Our target is a bacterial DUF2283 domain-containing protein: MEAIEYDYIEEADILEIFFERGEATGAVPVAEHVTLRFRREDGRPLSLILENFTYLVQAIEPGPRSFPLTREEWPPELEDSIIKMLTTPPVNQFLKVLTYQESPQAGQAIPIVYVTNSRRFEDILAPAA

We started from this nanobody, numbered sequentially along its chain: QVQLVESGGGLVQAGGSLRLSCAASGFTLDFGLMAWYRQAPGKEREWVAAILDGRDRTKYADSVKGRFTISRDNAKNTVYLQMNSLKPEDTAVYYCYVSDTGKYWGQGTQVTVSA

Here is the predicted structure of the unmutated complex.
Amino acid sequence: MEAIEYDYIEEADILEIFFERGEATGAVPVAEHVTLRFRREDGRPLSLILENFTYLVQAIEPGPRSFPLTREEWPPELEDSIIKMLTTPPVNQFLKVLTYQESPQAGQAIPIVYVTNSRRFEDILAPAA
Amino acid sequence: QVQLVESGGGLVQAGGSLRLSCAASGFTLDFGLMAWYRQAPGKEREWVAAILDGRDRTKYADSVKGRFTISRDNAKNTVYLQMNSLKPEDTAVYYCYVSDTGKYWGQGTQVTVSA
Repeated sequence: MEAIEYDYIEEADILEIFFERGEATGAVPVAEHVTLRFRREDGRPLSLILENFTYLVQAIEPGPRSFPLTREEWPPELEDSIIKMLTTPPVNQFLKVLTYQESPQAGQAIPIVYVTNSRRFEDILAPAA
Repeated sequence: QVQLVESGGGLVQAGGSLRLSCAASGFTLDFGLMAWYRQAPGKEREWVAAILDGRDRTKYADSVKGRFTISRDNAKNTVYLQMNSLKPEDTAVYYCYVSDTGKYWGQGTQVTVSA
């Protein structure tokens, strides 16, 4: 596993999480505040961009905020690759994809995502001395 | 090999306007976070504006909101900063930043705003 690096623009509240350095050949909105950058050729995730980062990771009751996947914005030919990246390491260490269904009898399930494990972000959120 | 070249700086009177350009080579700007930073003498580099890929989402530092506009032209592989209502405190070297292949910085372009 390569070292995870972070780049945080504090005044913009934008965090980029780098899994691997390299030139991205694809980027998709995963959900409203979340962008995945990747290499199309081999399906390797390069980084996540989290907008409104402090909002996304804010501890609230009873649990983390979740958002629908914006799959309609993805190139159809990349959908399987994107889902694979979202559901495997390293990306799934930061994002969890779930399926929401209003009831067991509802005919439609909606994939949703949330940002996980705010302890990884403590150093980023710590006040400057 | 990634290179960024900023241009468009110069001397301007307070209240004036300038447009900065950042031309990228060695990669395409389609898939990254792009931003402008600035650094005044003796100060640390500070963030000015950002534009995210594809969805025209832009963010600005409070000190420049309403006066500066970041944009990009993917056909020219170039990002712009339109600076209006310039103030002496905007005097700095302006740097283009791209996160696509790491933290690439250009050489900077000097903006000087006289009272």

The site lay mostly on the target's strands, where hydrophobic Ile9, Ile14, Phe18 and Ile49 mixed with acidic Glu5, Asp7, Glu16 and Glu51. The binder's CDR1 covered target residues 23 to 27, CDR2 met Ile14 and Glu51, and CDR3 reached Asp7, Glu16 and Arg37. Every structure and binding change here was computed, not measured.

## Variant 1

Set against the starting design, F31I+S99R was predicted to bind less well. In CDR1, the binder's Phe31 had covered target Ala24 through Ala27, and the smaller isoleucine let go of Gly26. In CDR3, Arg99 traded serine's hydrogen bond to target Glu16 for salt bridges to Glu5 and Asp7. Matching charges apparently wasn't enough, and we kept the starting design.

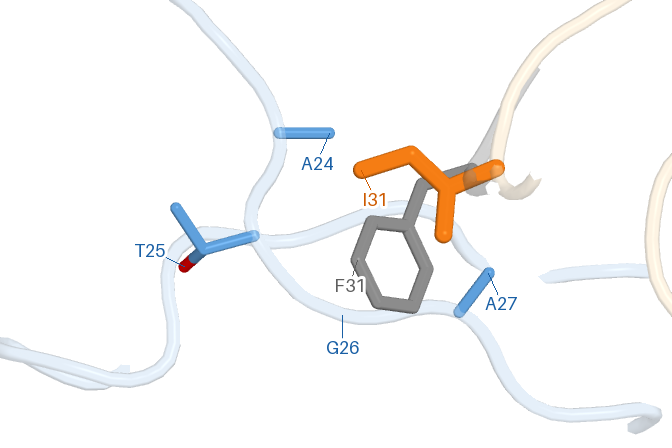
Here is F31I beside target Ala24 through Ala27, with the old side chain gray, the new one orange and the target blue. Here and below, any dashes link polar atoms that lie close in one sampled model; some don't hold up in repeat predictions, and the text doesn't count them.

## Variant 2

With K59H+S99F, predicted affinity rose. In CDR2, His59 kept lysine's contact with target Ile14, left Ala12, and hydrogen-bonded to Glu51 instead of Asn52. Phe99 gave up serine's bond to target Glu16 and lay against Glu5, Asp7 and Phe18, plausibly burying more surface. Either substitution could have driven the gain, and both were carried forward.

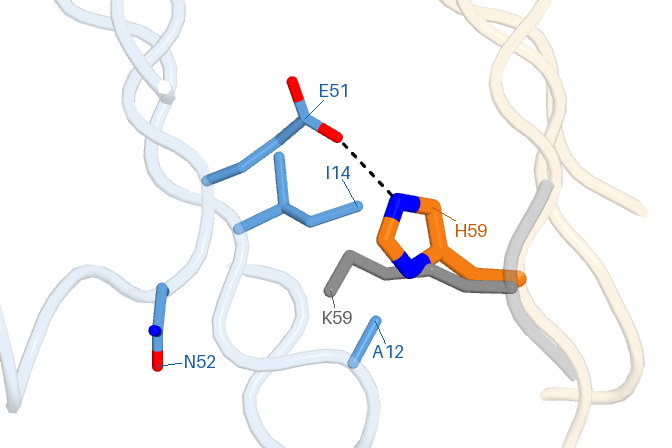
K59H is shown with target Ala12, Ile14, Glu51 and Asn52.

## Variant 3

For F31Y+R55N, computed binding held steady against the best design so far. Tyr31 reproduced phenylalanine's contacts, as a similar ring might. In CDR2, Asn55 lost arginine's contact with target Pro29 and its salt bridge to Glu73, suggesting these were dispensable. Ties like this one were not kept.

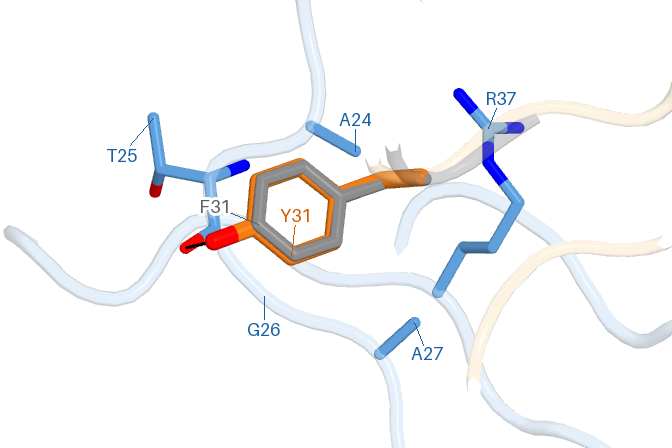
F31Y appears beside target Ala24 through Ala27 and Arg37.

## Variant 4

F31E+G32D+H59Q+T101N was expected to bind about as well as the best design so far. Glu31 lost target Ala27, while its neighbor Asp32 gained a salt bridge to target Arg37. Gln59 preserved the hydrogen bond to target Glu51, and Asn101, in CDR3, stayed on target Arg21. Gains and losses may have cancelled.

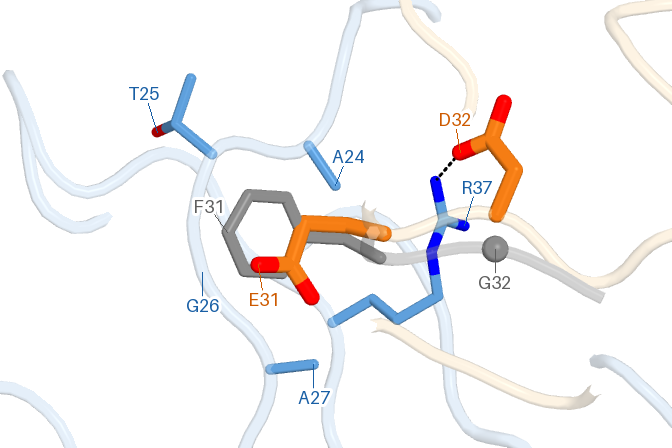
F31E+G32D is drawn with target Ala24 through Ala27 and Arg37.

## Variant 5

Following F31Y+L52I, the modelled binder held on about as tightly as the best design so far. Tyr31 added a hydrogen bond to the backbone of target Thr25. In CDR2, Ile52 added target Ile14 to leucine's contacts with Ile49 and Glu51. Meanwhile, the binder's Phe99 slipped off target Glu5, and the additions brought no net benefit.

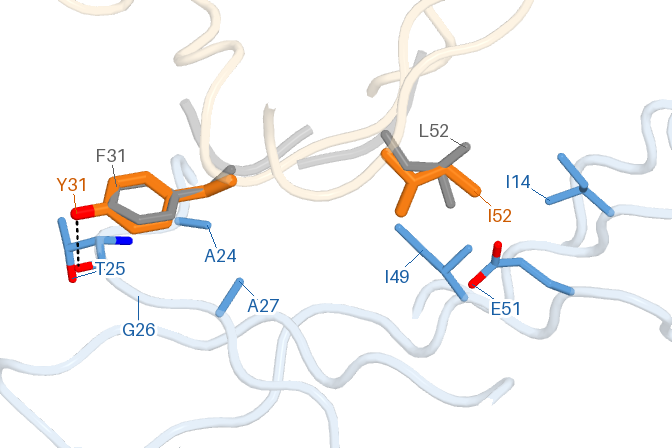
F31Y+L52I appears with target Ile14, Ala24 through Ala27, Ile49 and Glu51.

## Variant 6

H59M+F99W made a looser predicted binder than the best design so far. Trp99 touched the same target residues as phenylalanine. Met59 retained target Ile14 but lost the packing and hydrogen bond with Glu51, and the binder's Arg55 moved its salt bridge from target Glu73 to Glu51. Methionine's side chain cannot donate a hydrogen bond, which may explain the loss, though tryptophan's bulk could also have mattered.

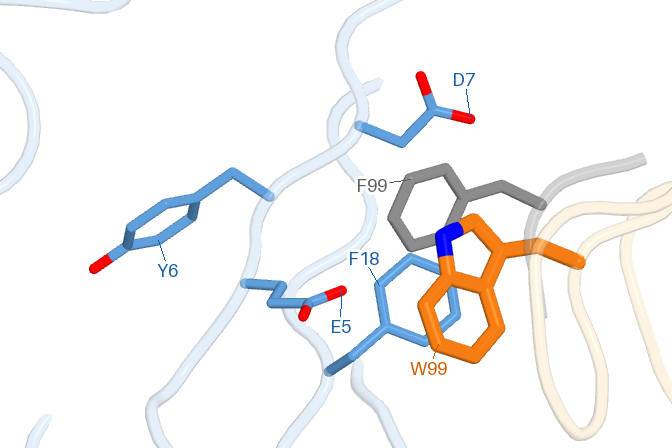
F99W is shown against target Glu5, Tyr6, Asp7 and Phe18.

## Variant 7

Compared with the best design so far, F31W+G32P+L52V+T101I was far inferior in computed binding. Val52 and Ile101 kept their predecessors' partners. Trp31, however, lost target Ala24 through Ala27 and the hydrogen bond from its own backbone to target Arg37. A bulkier ring, a rigid proline next door, or both may have displaced CDR1.

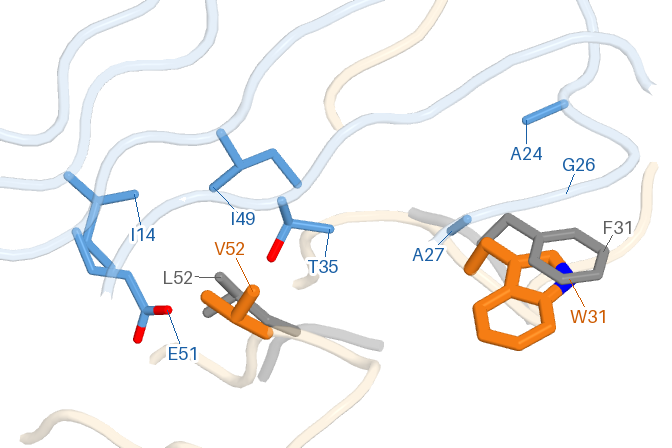
F31W+L52V is drawn among target Ile14, Ala24, Gly26, Ala27, Ile49 and Glu51.

## Variant 8

With L33K+L52F+F99D+D100R, predicted affinity fell. In CDR1, Lys33 exchanged leucine's contact with target Ile49 for salt bridges to Asp7 and Glu16, while Phe52 added target Ile14. Asp99 paired with target Arg21 but sat near the target's Asp7, and Arg100 came close to target Arg37. Repulsion between like charges may have outweighed the new pairings.

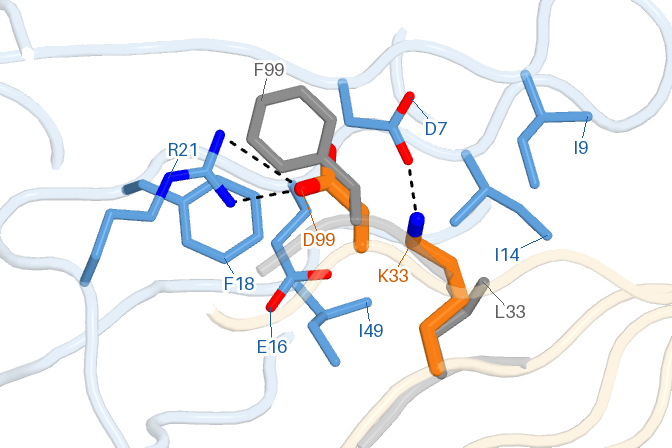
L33K+F99D appears with target Asp7, Glu16, Phe18, Arg21 and Ile49.

## Variant 9

For F31P+L52I+R57N+F99V, modelled binding deteriorated relative to the best design so far. Pro31, which has no backbone amide hydrogen, lost the bond to target Arg37 and the packing along Ala24 through Ala27. In CDR2, Asn57 replaced arginine's salt bridge to target Glu51 with a hydrogen bond, and the short Val99 reached only target Phe18. Ile52 again added target Ile14, but any of those losses could have dominated.

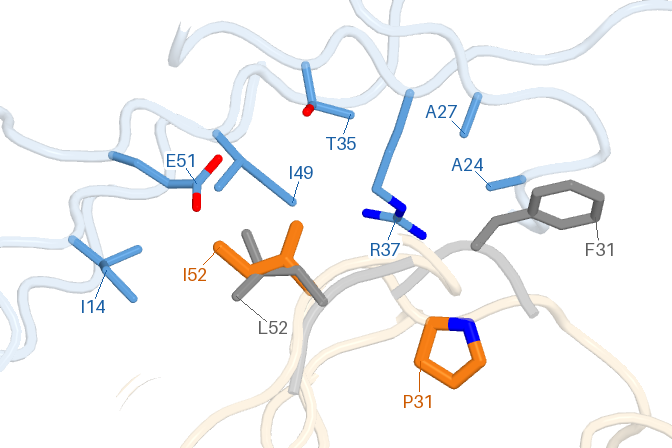
F31P+L52I is shown with target Ile14, Ala24, Ala27, Arg37, Ile49 and Glu51.

## Variant 10

T28A+L33F was expected to bind far less tightly than the best design so far. In CDR1, Ala28 kept its backbone hydrogen bond to target Glu23 but lost the one from threonine's hydroxyl. Phe33 lay on target Ile9 and Ile14 rather than Ile49. The missing hydroxyl or a poorly fitting ring could have been responsible.

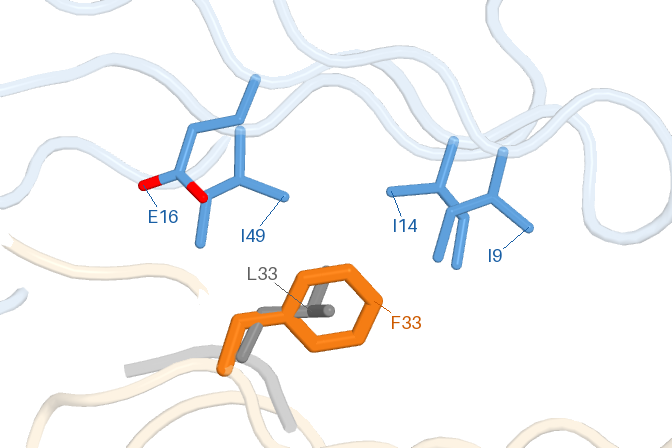
L33F is drawn beside target Ile9, Ile14, Glu16 and Ile49.

## Variant 11

Following T28V+F31V+L52F+Y97F, predicted binding was far weaker. The binder could not be placed reliably, so we have no new contacts to interpret. Its Thr28 and Tyr97 had hydrogen-bonded to target Glu23 and Asp7, respectively, and removing their hydroxyls is only one possible cause.

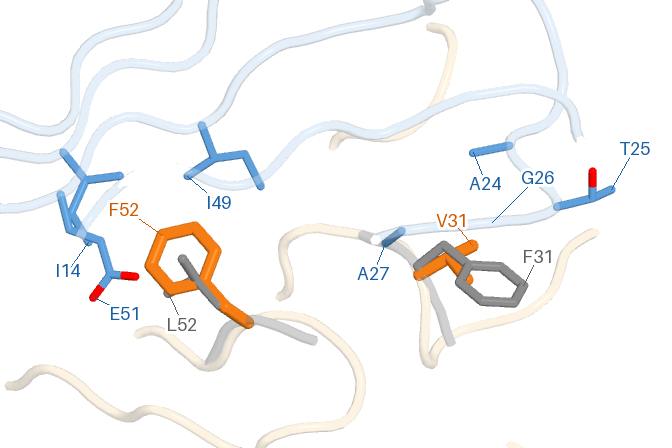
F31V+L52F appears with target Ile14, Ala24 through Ala27, Ile49 and Glu51.

## Variant 12

F31Y+F99L gave a looser modelled binder than the best design so far. Tyr31 kept phenylalanine's contacts and had appeared in earlier ties, so suspicion fell on Leu99. It touched target Glu16 instead of Glu5, while the binder's Tyr97 stopped resting against target Asp7. A flat ring may suit this strand surface better than a branched chain.

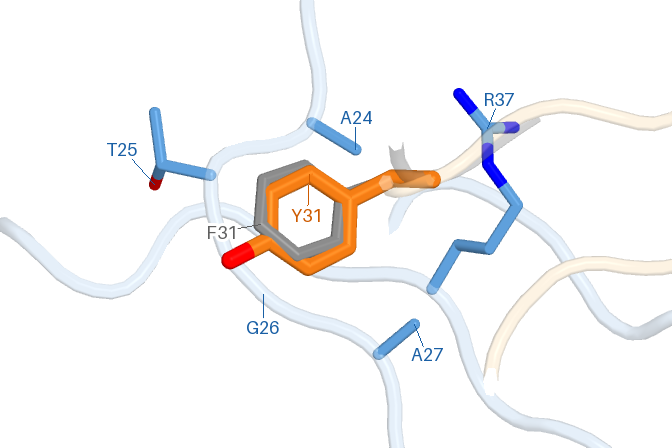
F31Y is shown alongside target Ala24 through Ala27 and Arg37.

## Variant 13

Set against the best design so far, A35V+T101E was essentially indistinguishable in predicted binding. In CDR1, Val35 settled against target Ile9, which alanine had only grazed. Glu101 swapped packing against target Arg21 for a backbone hydrogen bond to it and contact with Gly22. The binder's Leu33 lost target Ile49, perhaps offsetting any gain.

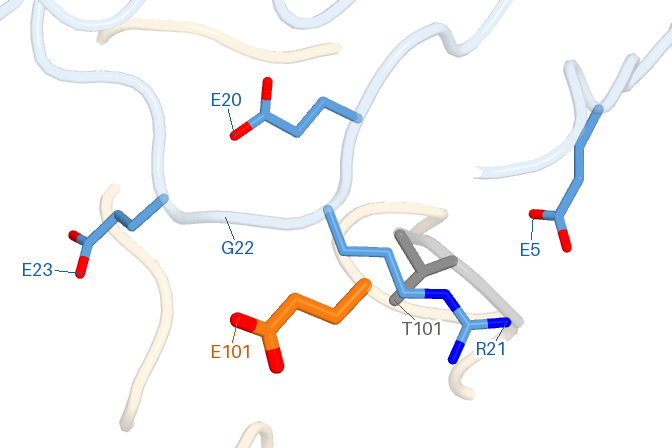
T101E is drawn with target Glu5 and Glu20 through Glu23.

## Variant 14

With A35L+R57K, computed affinity dropped. Lys57 kept the salt bridge to target Glu51 but lost arginine's packing there and its hydrogen bond to target Thr35. Leu35 reached target Ile9, while the binder's Leu33, Tyr97 and Phe99 all lost some packing. Leucine may have crowded the interface, or lysine may have been a poor substitute for arginine's broad tip.

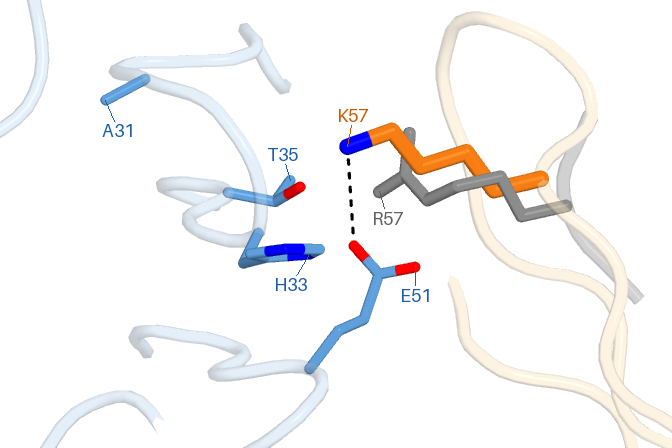
R57K appears beside target Ala31, His33, Thr35 and Glu51.

## Variant 15

For Y97F+D100F, predicted binding declined from the best design so far. In CDR3, Phe97 still touched target Asp7 but could no longer hydrogen-bond to it. Phe100 leaned on target Gly22 and Glu23, where aspartate had made little contact. The lost hydroxyl is a plausible cause, though it was never tested alone.

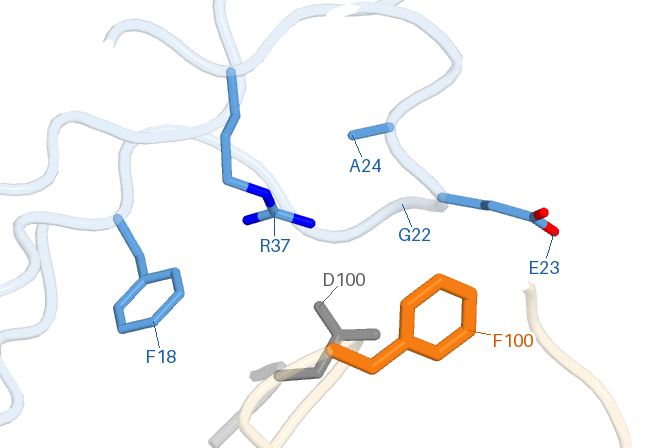
D100F is shown with target Phe18, Gly22 through Ala24 and Arg37.

## Variant 16

G32A+G102I was expected to bind more tightly than the best design so far. Their own contacts don't explain why: Ala32 only brushed target Arg37, as glycine had, and Ile102, in CDR3, had no lasting partner. Elsewhere, Phe99 gained target Tyr6 and Thr101 gained target Phe18. Replacing flexible glycines may have steadied the loops, and both substitutions were carried forward.

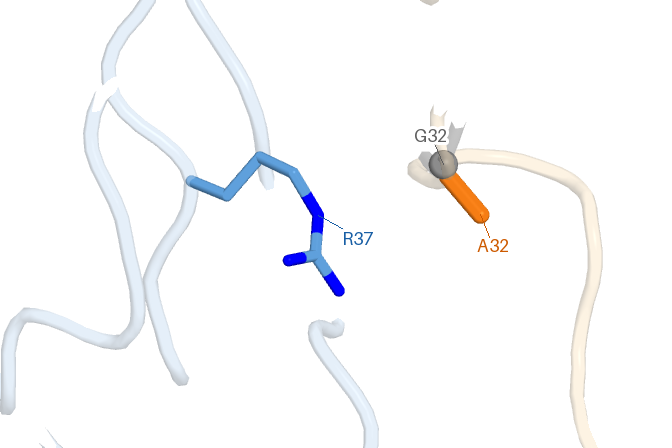
G32A is drawn next to target Arg37.

## Variant 17

Following L52I+G54P+R55N+T101W, modelled binding was tighter than for the best design so far, and all four were kept. Trp101 extended threonine's footprint on target Glu5, Phe18 and Arg21 to Ala3, Phe19 and Glu20. In CDR2, Pro54 met target Ala27 and Val28, where glycine had made no stable contact. Ile52 added target Ile14, and Asn55 turned the salt bridge to target Glu73 into a hydrogen bond. Since L52I and R55N had appeared in ties, the new rings seemed the likelier contributors, though neither was isolated.

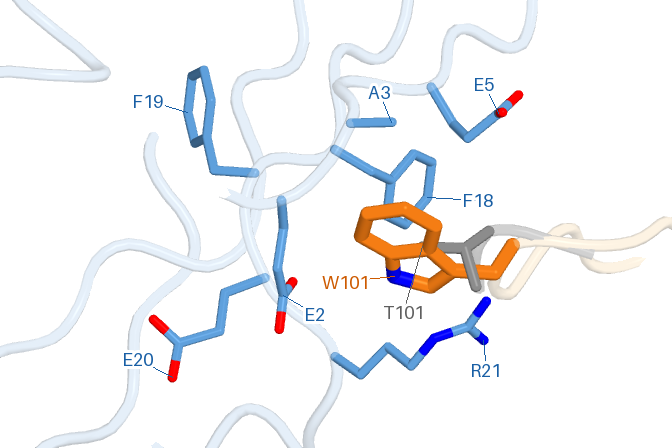
T101W appears with target Glu2, Ala3, Glu5 and Phe18 through Arg21.

## The design and the target's preferences

The best design overall carried G32A+L52I+G54P+R55N+K59H+S99F+T101W+G102I and was predicted to bind far better than the start: QVQLVESGGGLVQAGGSLRLSCAASGFTLDFALMAWYRQAPGKEREWVAAIIDPNDRTHYADSVKGRFTISRDNAKNTVYLQMNSLKPEDTAVYYCYVFDWIKYWGQGTQVTVSA

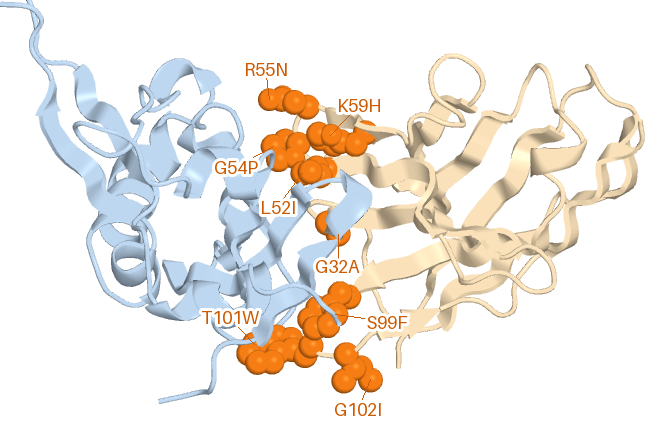
The whole final complex has the target pale blue, the binder pale orange and the side chains changed from the start as orange spheres.

So what does this target want? Despite its acidic surface, the predictions favored broad packing. The binder's Phe99 and Trp101 covered the region around target Phe18, while its Leu33, Ile52 and framework Trp47 met the target's isoleucines. Its Phe31 and Pro54 lay along target Ala24 through Val28. Position 31 tolerated tyrosine, and even glutamate alongside other changes, in variants that kept its backbone bond to target Arg37.

The predictions also favored hydrogen-bond donors facing the target's acids: binder Thr28 for Glu23, Tyr97 for Asp7, and Arg57 and His59 for Glu51. As a pair, alanine and isoleucine were preferred over glycine at binder positions 32 and 102.

They argued against pulling CDR1 away, as happened with proline at 31 or tryptophan and proline at 31 and 32. They also disfavored variants that removed those donors, replaced Leu33 or Phe99, or put like charges together. Every variant combined substitutions, so these preferences for individual positions remain inferences.